# Minibinder variants against D-aminoacyl-tRNA deacylase

The target is D-aminoacyl-tRNA deacylase from Agaricomycetes incertae sedis.

Target sequence: MRAIIQRVSSASVTVNSEVISSIGEGLMVLVGLGTDDTQDDIETIANKILNLKAFPDPKSGGAWKASVKDRGGEILSVSQFTLFAKIVKNKPDFHKAMAAESSKSMYATFLERMGALYDPSKIKDGQFGAMMSVGIVNEGPVTFTLDSRETVSTPGTSTPTASATSSGSQGKTLAQRNAEKALRRSAWEAGKKSGEPSLPGAQDEIQRGSPEDKE

Starting binder sequence: GVIIITANLDEAIDFVKDLMDDEAEKGEIFSKEEIEELQKDFEKQMRKLENEPLTEEEWKEIEDVLAVFGVSRIYVDENGQVVIIFPMNASQ

Co-folded model of the target and the binder:
Amino acid sequence: MRAIIQRVSSASVTVNSEVISSIGEGLMVLVGLGTDDTQDDIETIANKILNLKAFPDPKSGGAWKASVKDRGGEILSVSQFTLFAKIVKNKPDFHKAMAAESSKSMYATFLERMGALYDPSKIKDGQFGAMMSVGIVNEGPVTFTLDSRETVSTPGTSTPTASATSSGSQGKTLAQRNAEKALRRSAWEAGKKSGEPSLPGAQDEIQRGSPEDKE
Amino acid sequence: GVIIITANLDEAIDFVKDLMDDEAEKGEIFSKEEIEELQKDFEKQMRKLENEPLTEEEWKEIEDVLAVFGVSRIYVDENGQVVIIFPMNASQ
Repeated sequence: MRAIIQRVSSASVTVNSEVISSIGEGLMVLVGLGTDDTQDDIETIANKILNLKAFPDPKSGGAWKASVKDRGGEILSVSQFTLFAKIVKNKPDFHKAMAAESSKSMYATFLERMGALYDPSKIKDGQFGAMMSVGIVNEGPVTFTLDSRETVSTPGTSTPTASATSSGSQGKTLAQRNAEKALRRSAWEAGKKSGEPSLPGAQDEIQRGSPEDKE
Repeated sequence: GVIIITANLDEAIDFVKDLMDDEAEKGEIFSKEEIEELQKDFEKQMRKLENEPLTEEEWKEIEDVLAVFGVSRIYVDENGQVVIIFPMNASQ
């Protein structure tokens, strides 16, 4: 599942010269569904969109401190299957895009999930399958691209895909996290001969599931 | 999962410094002073882009530093914007 997220001061959808949806300050989101996407992909992308700290703190003005939820902002979402275009020699191929009937159903589920996780009144939609004119006033500009299935590795850790079996990495203990950080720090210290500090291989940043009793 | 951020130099620097601050708040590995030093060194290196392109070696050094904080890649695109790539599971 793929999403393009733009931080906006305003956005709108026009169909047949009529504005059918508009938002003020918030996020404009293009969403593409792939052939193999499931409810887990919907959950991942929806939670990331809502919790992404894309906005300055409303009180302090400090950058990158607030999510759209923290700001009470709106979300305009538009389905866009062309996010799965593969371009080879200037020719698009869409065989990775979900079929239109299944995509419509799954996209409706995604919107319902966004509303349930946040506020249904804050989630605005385009018109699925229509010719739409999308107006965007990007603030920045700032763009986020999300892919729920693509994987990347950090520089200096050429461990082959053994970490792709992710079931063992969920629910890491504090001791496991500290061991990984200590390993990354030790590799950083070994690389430090170039005169300025170099920090090798950060793999994880864990924010979910922390006990509240320390805070 | 993967996250790609495209922003101007100032906003990209602030984004990475905020990512480092989050580590300092959670971190048992780095002191606050160590994080502040890393942020200063990172900003100093990135600010070189205002005057000249960075070398492949300079980019490698920046990526090695940022890898500790979960960043997979950093570069400048054709439009002069900073692109930052990191795994989505690192932010769960």

All structures and binding effects here are model predictions, so experiments might show something different.

## Round 1: V71S

The V71S variant probably binds less strongly than the starting design, which remains the baseline. Binder loop residue V71 grazes target T154 and P155, whereas serine reaches only P155. The binder shifts, its S72 loses a hydrogen bond to the backbone of target S153, and its K26 approaches the like charge of target K181. These indirect changes may matter more than the faint contact lost.

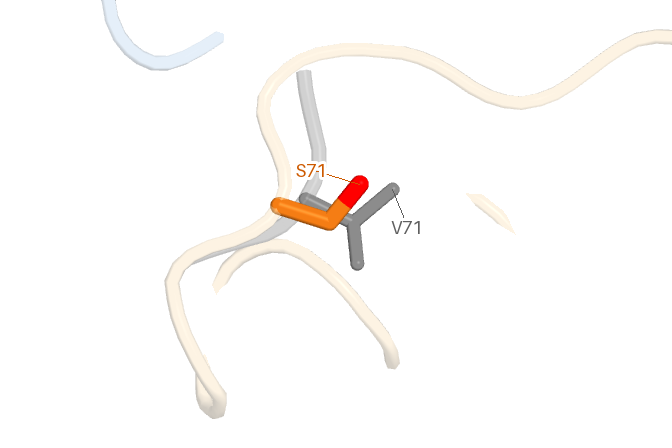
V71S, with the old side chain in gray and the new in orange; target residues, blue in close-ups, are too distant to be drawn here. Dashes in these pictures mark polar contacts in a single prediction; the text counts only contacts that most of the models share.

## Round 2: F30Q

In essence, F30Q moves predicted binding neither up nor down, and the baseline stands. In this binder loop, phenylalanine brushes target R185 and glutamine brushes target N178. Binder E34 loses its salt bridge to target R185, and binder V68 its backbone hydrogen bond to target R184. The contacts do not explain why these losses are tolerated.

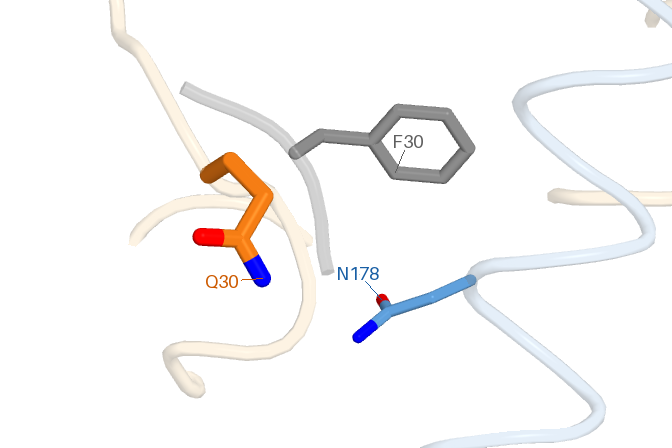
F30Q beside target N178, with the old binder laid onto the new pose.

## Round 3: N8P

The predicted outcome of N8P is a gain of affinity, and the edit enters the baseline. Position 8 lies in the loop after the binder's first strand. Asparagine only skims target G140 and P141, but proline rests against both, and binder Q81 gains a hydrogen bond to the backbone of target P141. The nonpolar ring plausibly suits this glycine and proline surface better than an amide does, and it may also stiffen the binder loop.

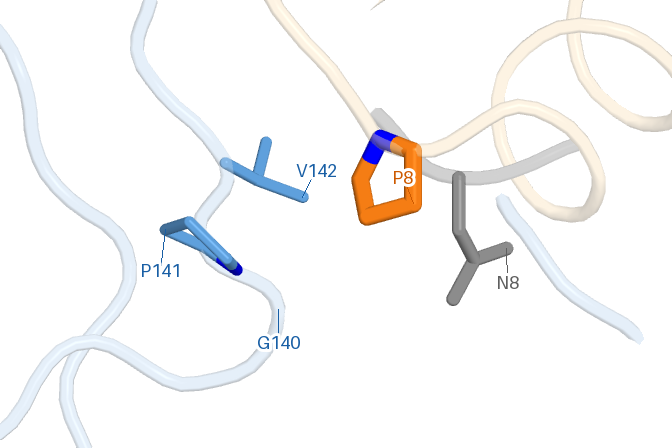
N8P with target G140, P141 and V142.

## Round 4: E61D

The computed effect of E61D on binding is neutral, so glutamate stays. From the binder's third helix, E61 lightly touches target L199 and P200, while the shorter aspartate has no lasting contact. Binder I29 also stops packing against target R185. Neither loss appears to cost much.

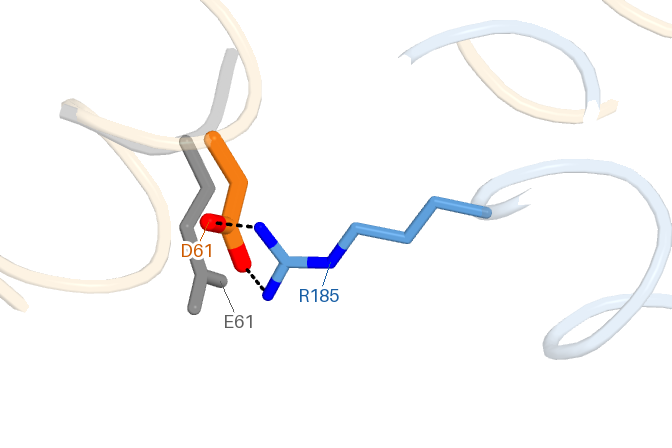
E61D and target R185, with the old binder superposed on the new pose.

## Round 5: F86M

F86M is expected to improve binding, and it joins N8P in the baseline. On the binder's third strand, both side chains merely graze target V152. The pose changes, and binder I3 loses its packing against target K48. These contacts do not account for the gain, although flexible methionine might let the strand settle differently.

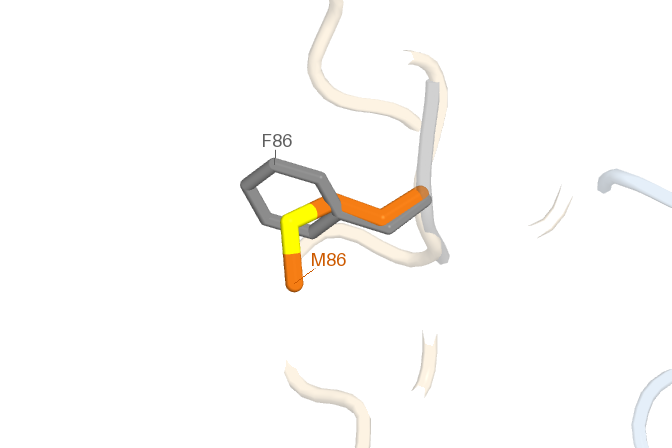
F86M, with the old binder laid onto the new pose and no target residue near enough to draw.

## Round 6: I4T

The bottom line on I4T is that predicted binding is unaffected, and isoleucine stays. On the binder's first strand, I4 both packs against target T145 and pairs with it through a backbone hydrogen bond. Threonine gives up the packing but keeps the bond. Both residues are β-branched and suit strands, so backbone pairing may be what counts here.

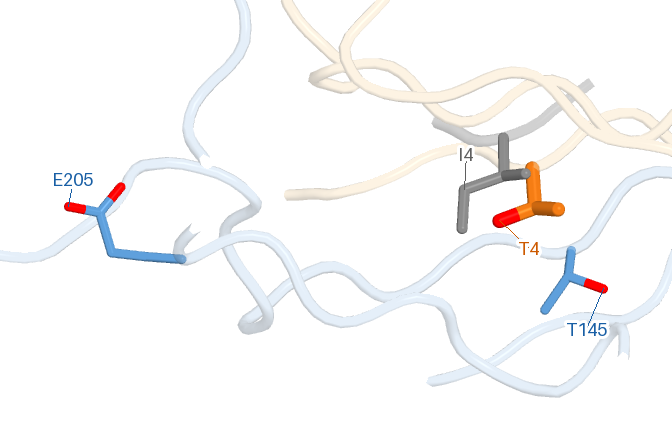
I4T with target T145 and E205.

## Round 7: D41E

The D41E variant is predicted to bind about as strongly as the baseline and is not kept. Neither acid makes a steady target contact from this site in the binder's second helix, so the extra methylene seems to have nothing to act on.

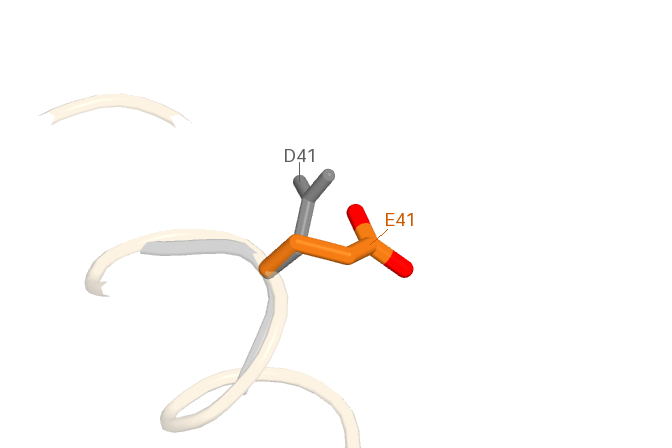
D41E, with the old binder overlaid on the new pose and no target residue within drawing range.

## Round 8: Q45Y

Q45Y leaves modelled binding essentially where it is, and the baseline holds. Glutamine, also in the binder's second helix, has no consistent target partner, and tyrosine just reaches target E196. So slight a touch probably buries little of the ring.

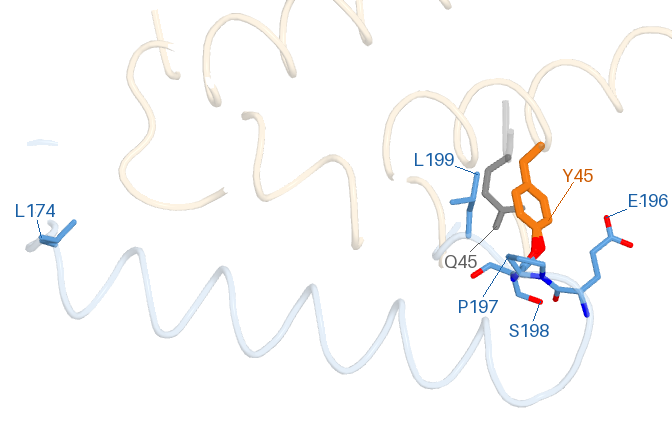
Q45Y with target L174, E196, P197, S198 and L199.

## Round 9: A67Y

For A67Y, the predicted outcome is no real change in affinity, so alanine stays. A67, in the binder's third helix, makes no steady target contact. Tyrosine lies against target S153, T154 and P155 and hydrogen-bonds to the T154 backbone, while binder P87 gains packing against that same threonine. The cost of ordering and desolvating this target loop may offset the added contacts.

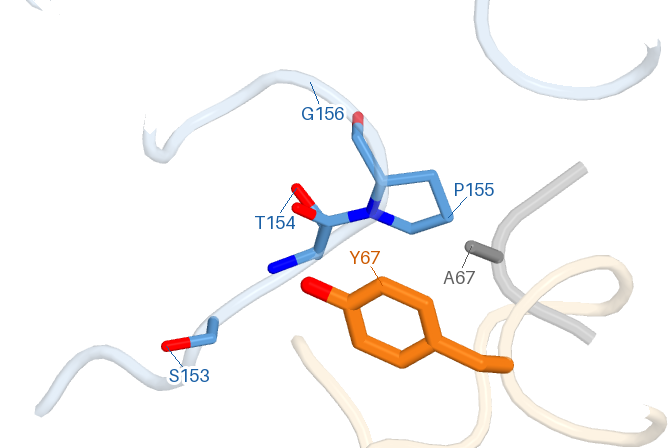
A67Y with target S153, T154, P155 and G156.

## Round 10: Q92L

The effect of Q92L on predicted binding is neutral, and the edit is dropped. Neither residue engages the target from the binder's C-terminus, so leucine presumably finds no surface to bury itself against.

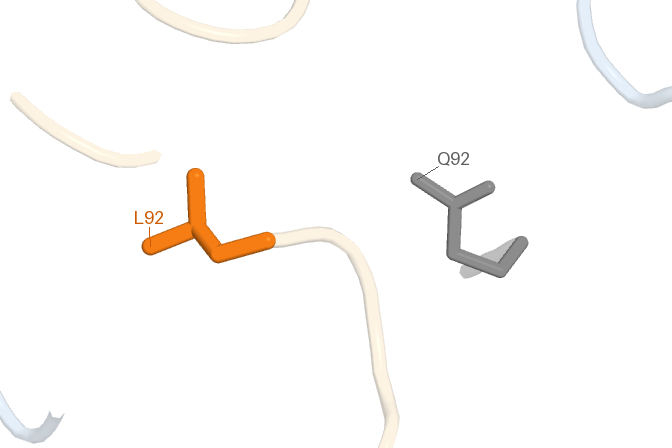
Q92L, with the old binder superposed on the new pose and no target residue close enough to show.

## Round 11: D18A

D18A is expected to strengthen binding and is carried forward with N8P and F86M. In the binder's first helix, D18 forms a salt bridge with target K65, whereas alanine only brushes target A63, W64 and K65. As the binder shifts, its D21 takes over the salt bridge, its E11 packs against target V142, and its I85 against target V152. The smaller side chain may allow a better overall fit while the lysine still has an acidic partner.

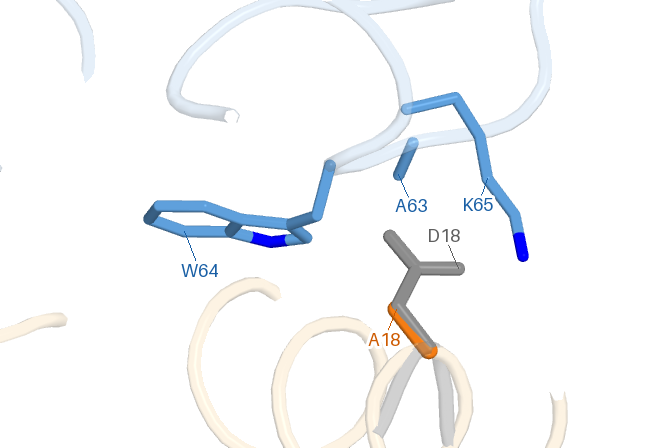
D18A with target A63, W64 and K65, the old binder laid onto the new pose.

## Round 12: A7M

On balance, A7M leaves computed binding unaffected and is not retained. At the end of the binder's first strand, alanine skims target P141 and V142. Methionine instead packs against target W64, to which binder E11 also gains a hydrogen bond. There is evidently room for a longer side chain, but immobilizing it may cancel the benefit.

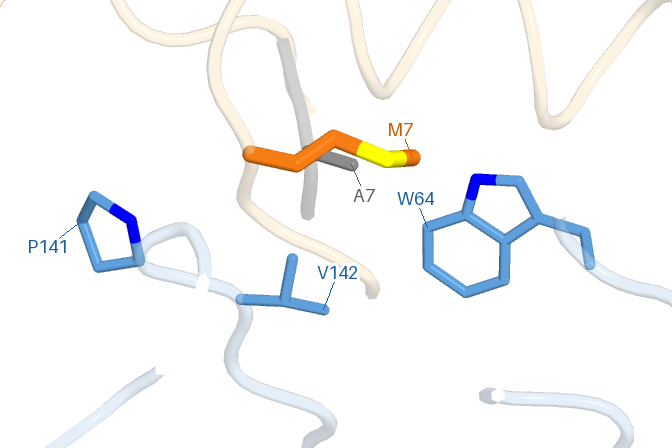
A7M with target W64, P141 and V142.

## Round 13: I5K

The I5K variant is predicted to bind far less strongly, so isoleucine stays. I5 sits in the binder's first strand against target F144. Lysine contacts both F144 and W64 of the target, but binder I3 trades its packing on target F144 for target K48, and binder E11 no longer packs against target V142. A likely cause of the large loss is that a charge is costly to bury among aromatic rings, and accommodating it disturbs the neighbouring packing.

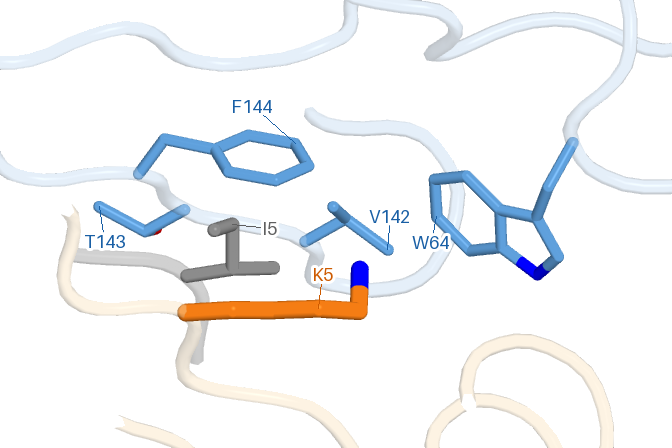
I5K with target W64, V142, T143 and F144.

## Round 14: D64L

D64L pushes predicted binding in neither direction, and the baseline is unchanged. Neither side chain holds a target contact from this point on the binder's third helix. Binder E11 gains a hydrogen bond to target W64, again without evident benefit.

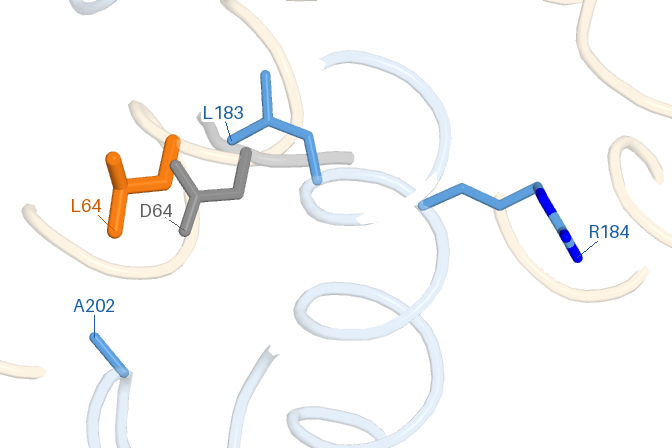
D64L with target L183, R184 and A202.

## Round 15: F30Y

The predicted outcome of F30Y is about the same affinity, and phenylalanine stays. Tyrosine forfeits this loop position's faint contact with target R185. Binder L38 and V68 also lose their packing against target W188 and R184, respectively. Together with F30Q, this suggests that some contacts with this target helix can be spared.

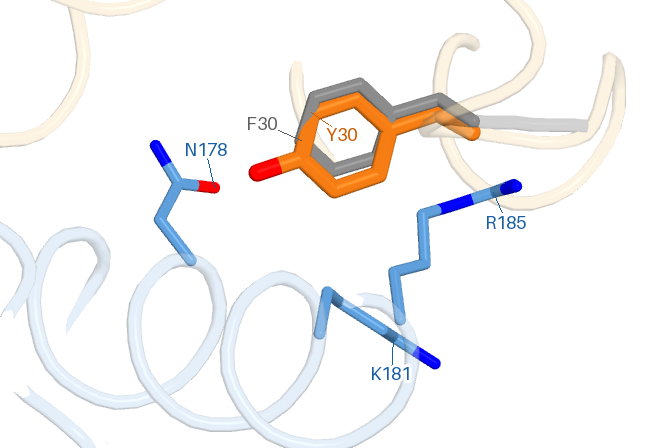
F30Y with target N178, K181 and R185, the old binder overlaid on the new pose.

## Round 16: V65A

The modelled effect of V65A on binding is neutral, so valine is retained. Neither residue has a steady target contact from the binder's third helix, which fits the indifference to side-chain size.

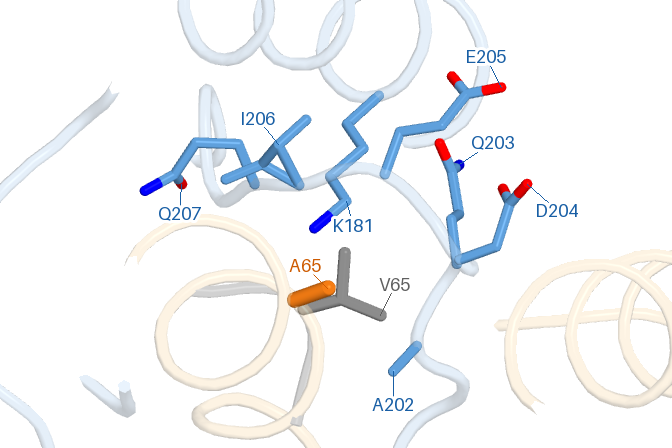
V65A with target K181 and A202 through Q207, the old binder laid onto the new pose.

## Round 17: P87V

P87V is expected to weaken binding, and proline stays. On the binder's third strand, P87 nestles against target V152 and T154, and valine keeps neither contact. Binder V2 gains packing against target T151 but loses it against target D147, along with its backbone hydrogen bond to target E150. Binder L38 also parts from target W188. The proline ring may hold this target loop in a shape that pairs with the binder's first strand.

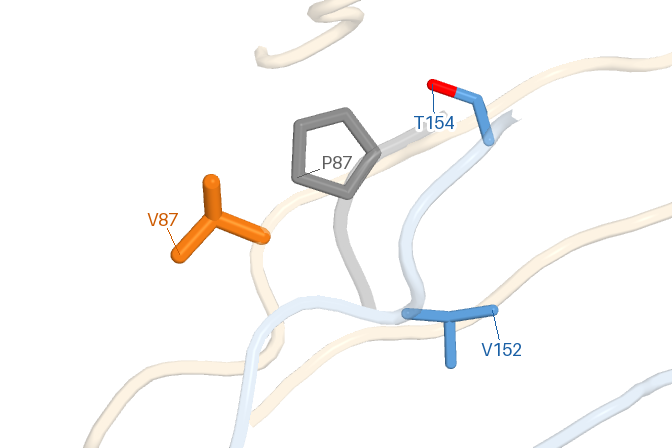
P87V with target V152 and T154.

## Round 18: A67Q

The net result of A67Q is unaffected binding in the prediction, and the edit is not kept. In the current baseline, binder A67 already packs against target P155 from the third helix, and glutamine does the same. As with tyrosine, a larger side chain here seems tolerated but unrewarded.

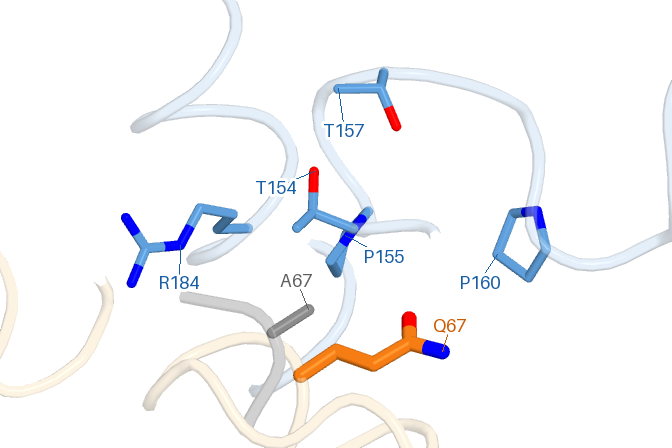
A67Q with target T154, P155, T157, P160 and R184.

## The design with N8P, D18A and F86M

The best design overall carries N8P, D18A and F86M. It is predicted to bind far better than the starting design, and its interface is modelled with confidence.

Final binder sequence: GVIIITAPLDEAIDFVKALMDDEAEKGEIFSKEEIEELQKDFEKQMRKLENEPLTEEEWKEIEDVLAVFGVSRIYVDENGQVVIIMPMNASQ

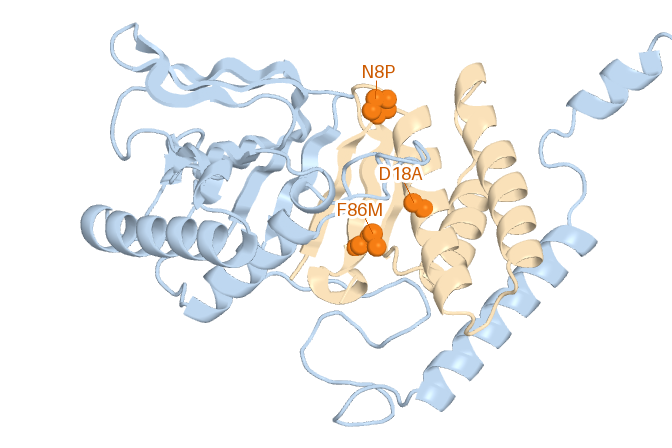
The whole final complex, with the target in pale blue, the binder in pale orange and the side chains that differ from the start as orange spheres.

## What the target wants from a binder

The predictions favor a binder whose N-terminal strand pairs with the target backbone, binder G1, V2, I4 and T6 bonding along target E150, D147, T145 and T143. Nonpolar binder I3 and I5 cover target F144, while position 4 accepts threonine as well as isoleucine. Proline is favored at binder position 8, against target G140 and P141, and at 87, against target V152 and T154. Methionine is preferred to phenylalanine at binder position 86, for reasons the contacts leave open.

In the binder's first helix, the favored arrangement has a small residue at 18, acids at 11 and 21 to meet target R7 and K65, and F15 against target W64. Of these helix positions, only 18 is tested by an edit.

The predictions argue most strongly against lysine at binder position 5, and also against valine at 87 and serine at 71. The substitutions tried at binder positions 7, 30, 41, 45, 61, 64, 65, 67 and 92 bring no clear predicted gain, even where they add contacts.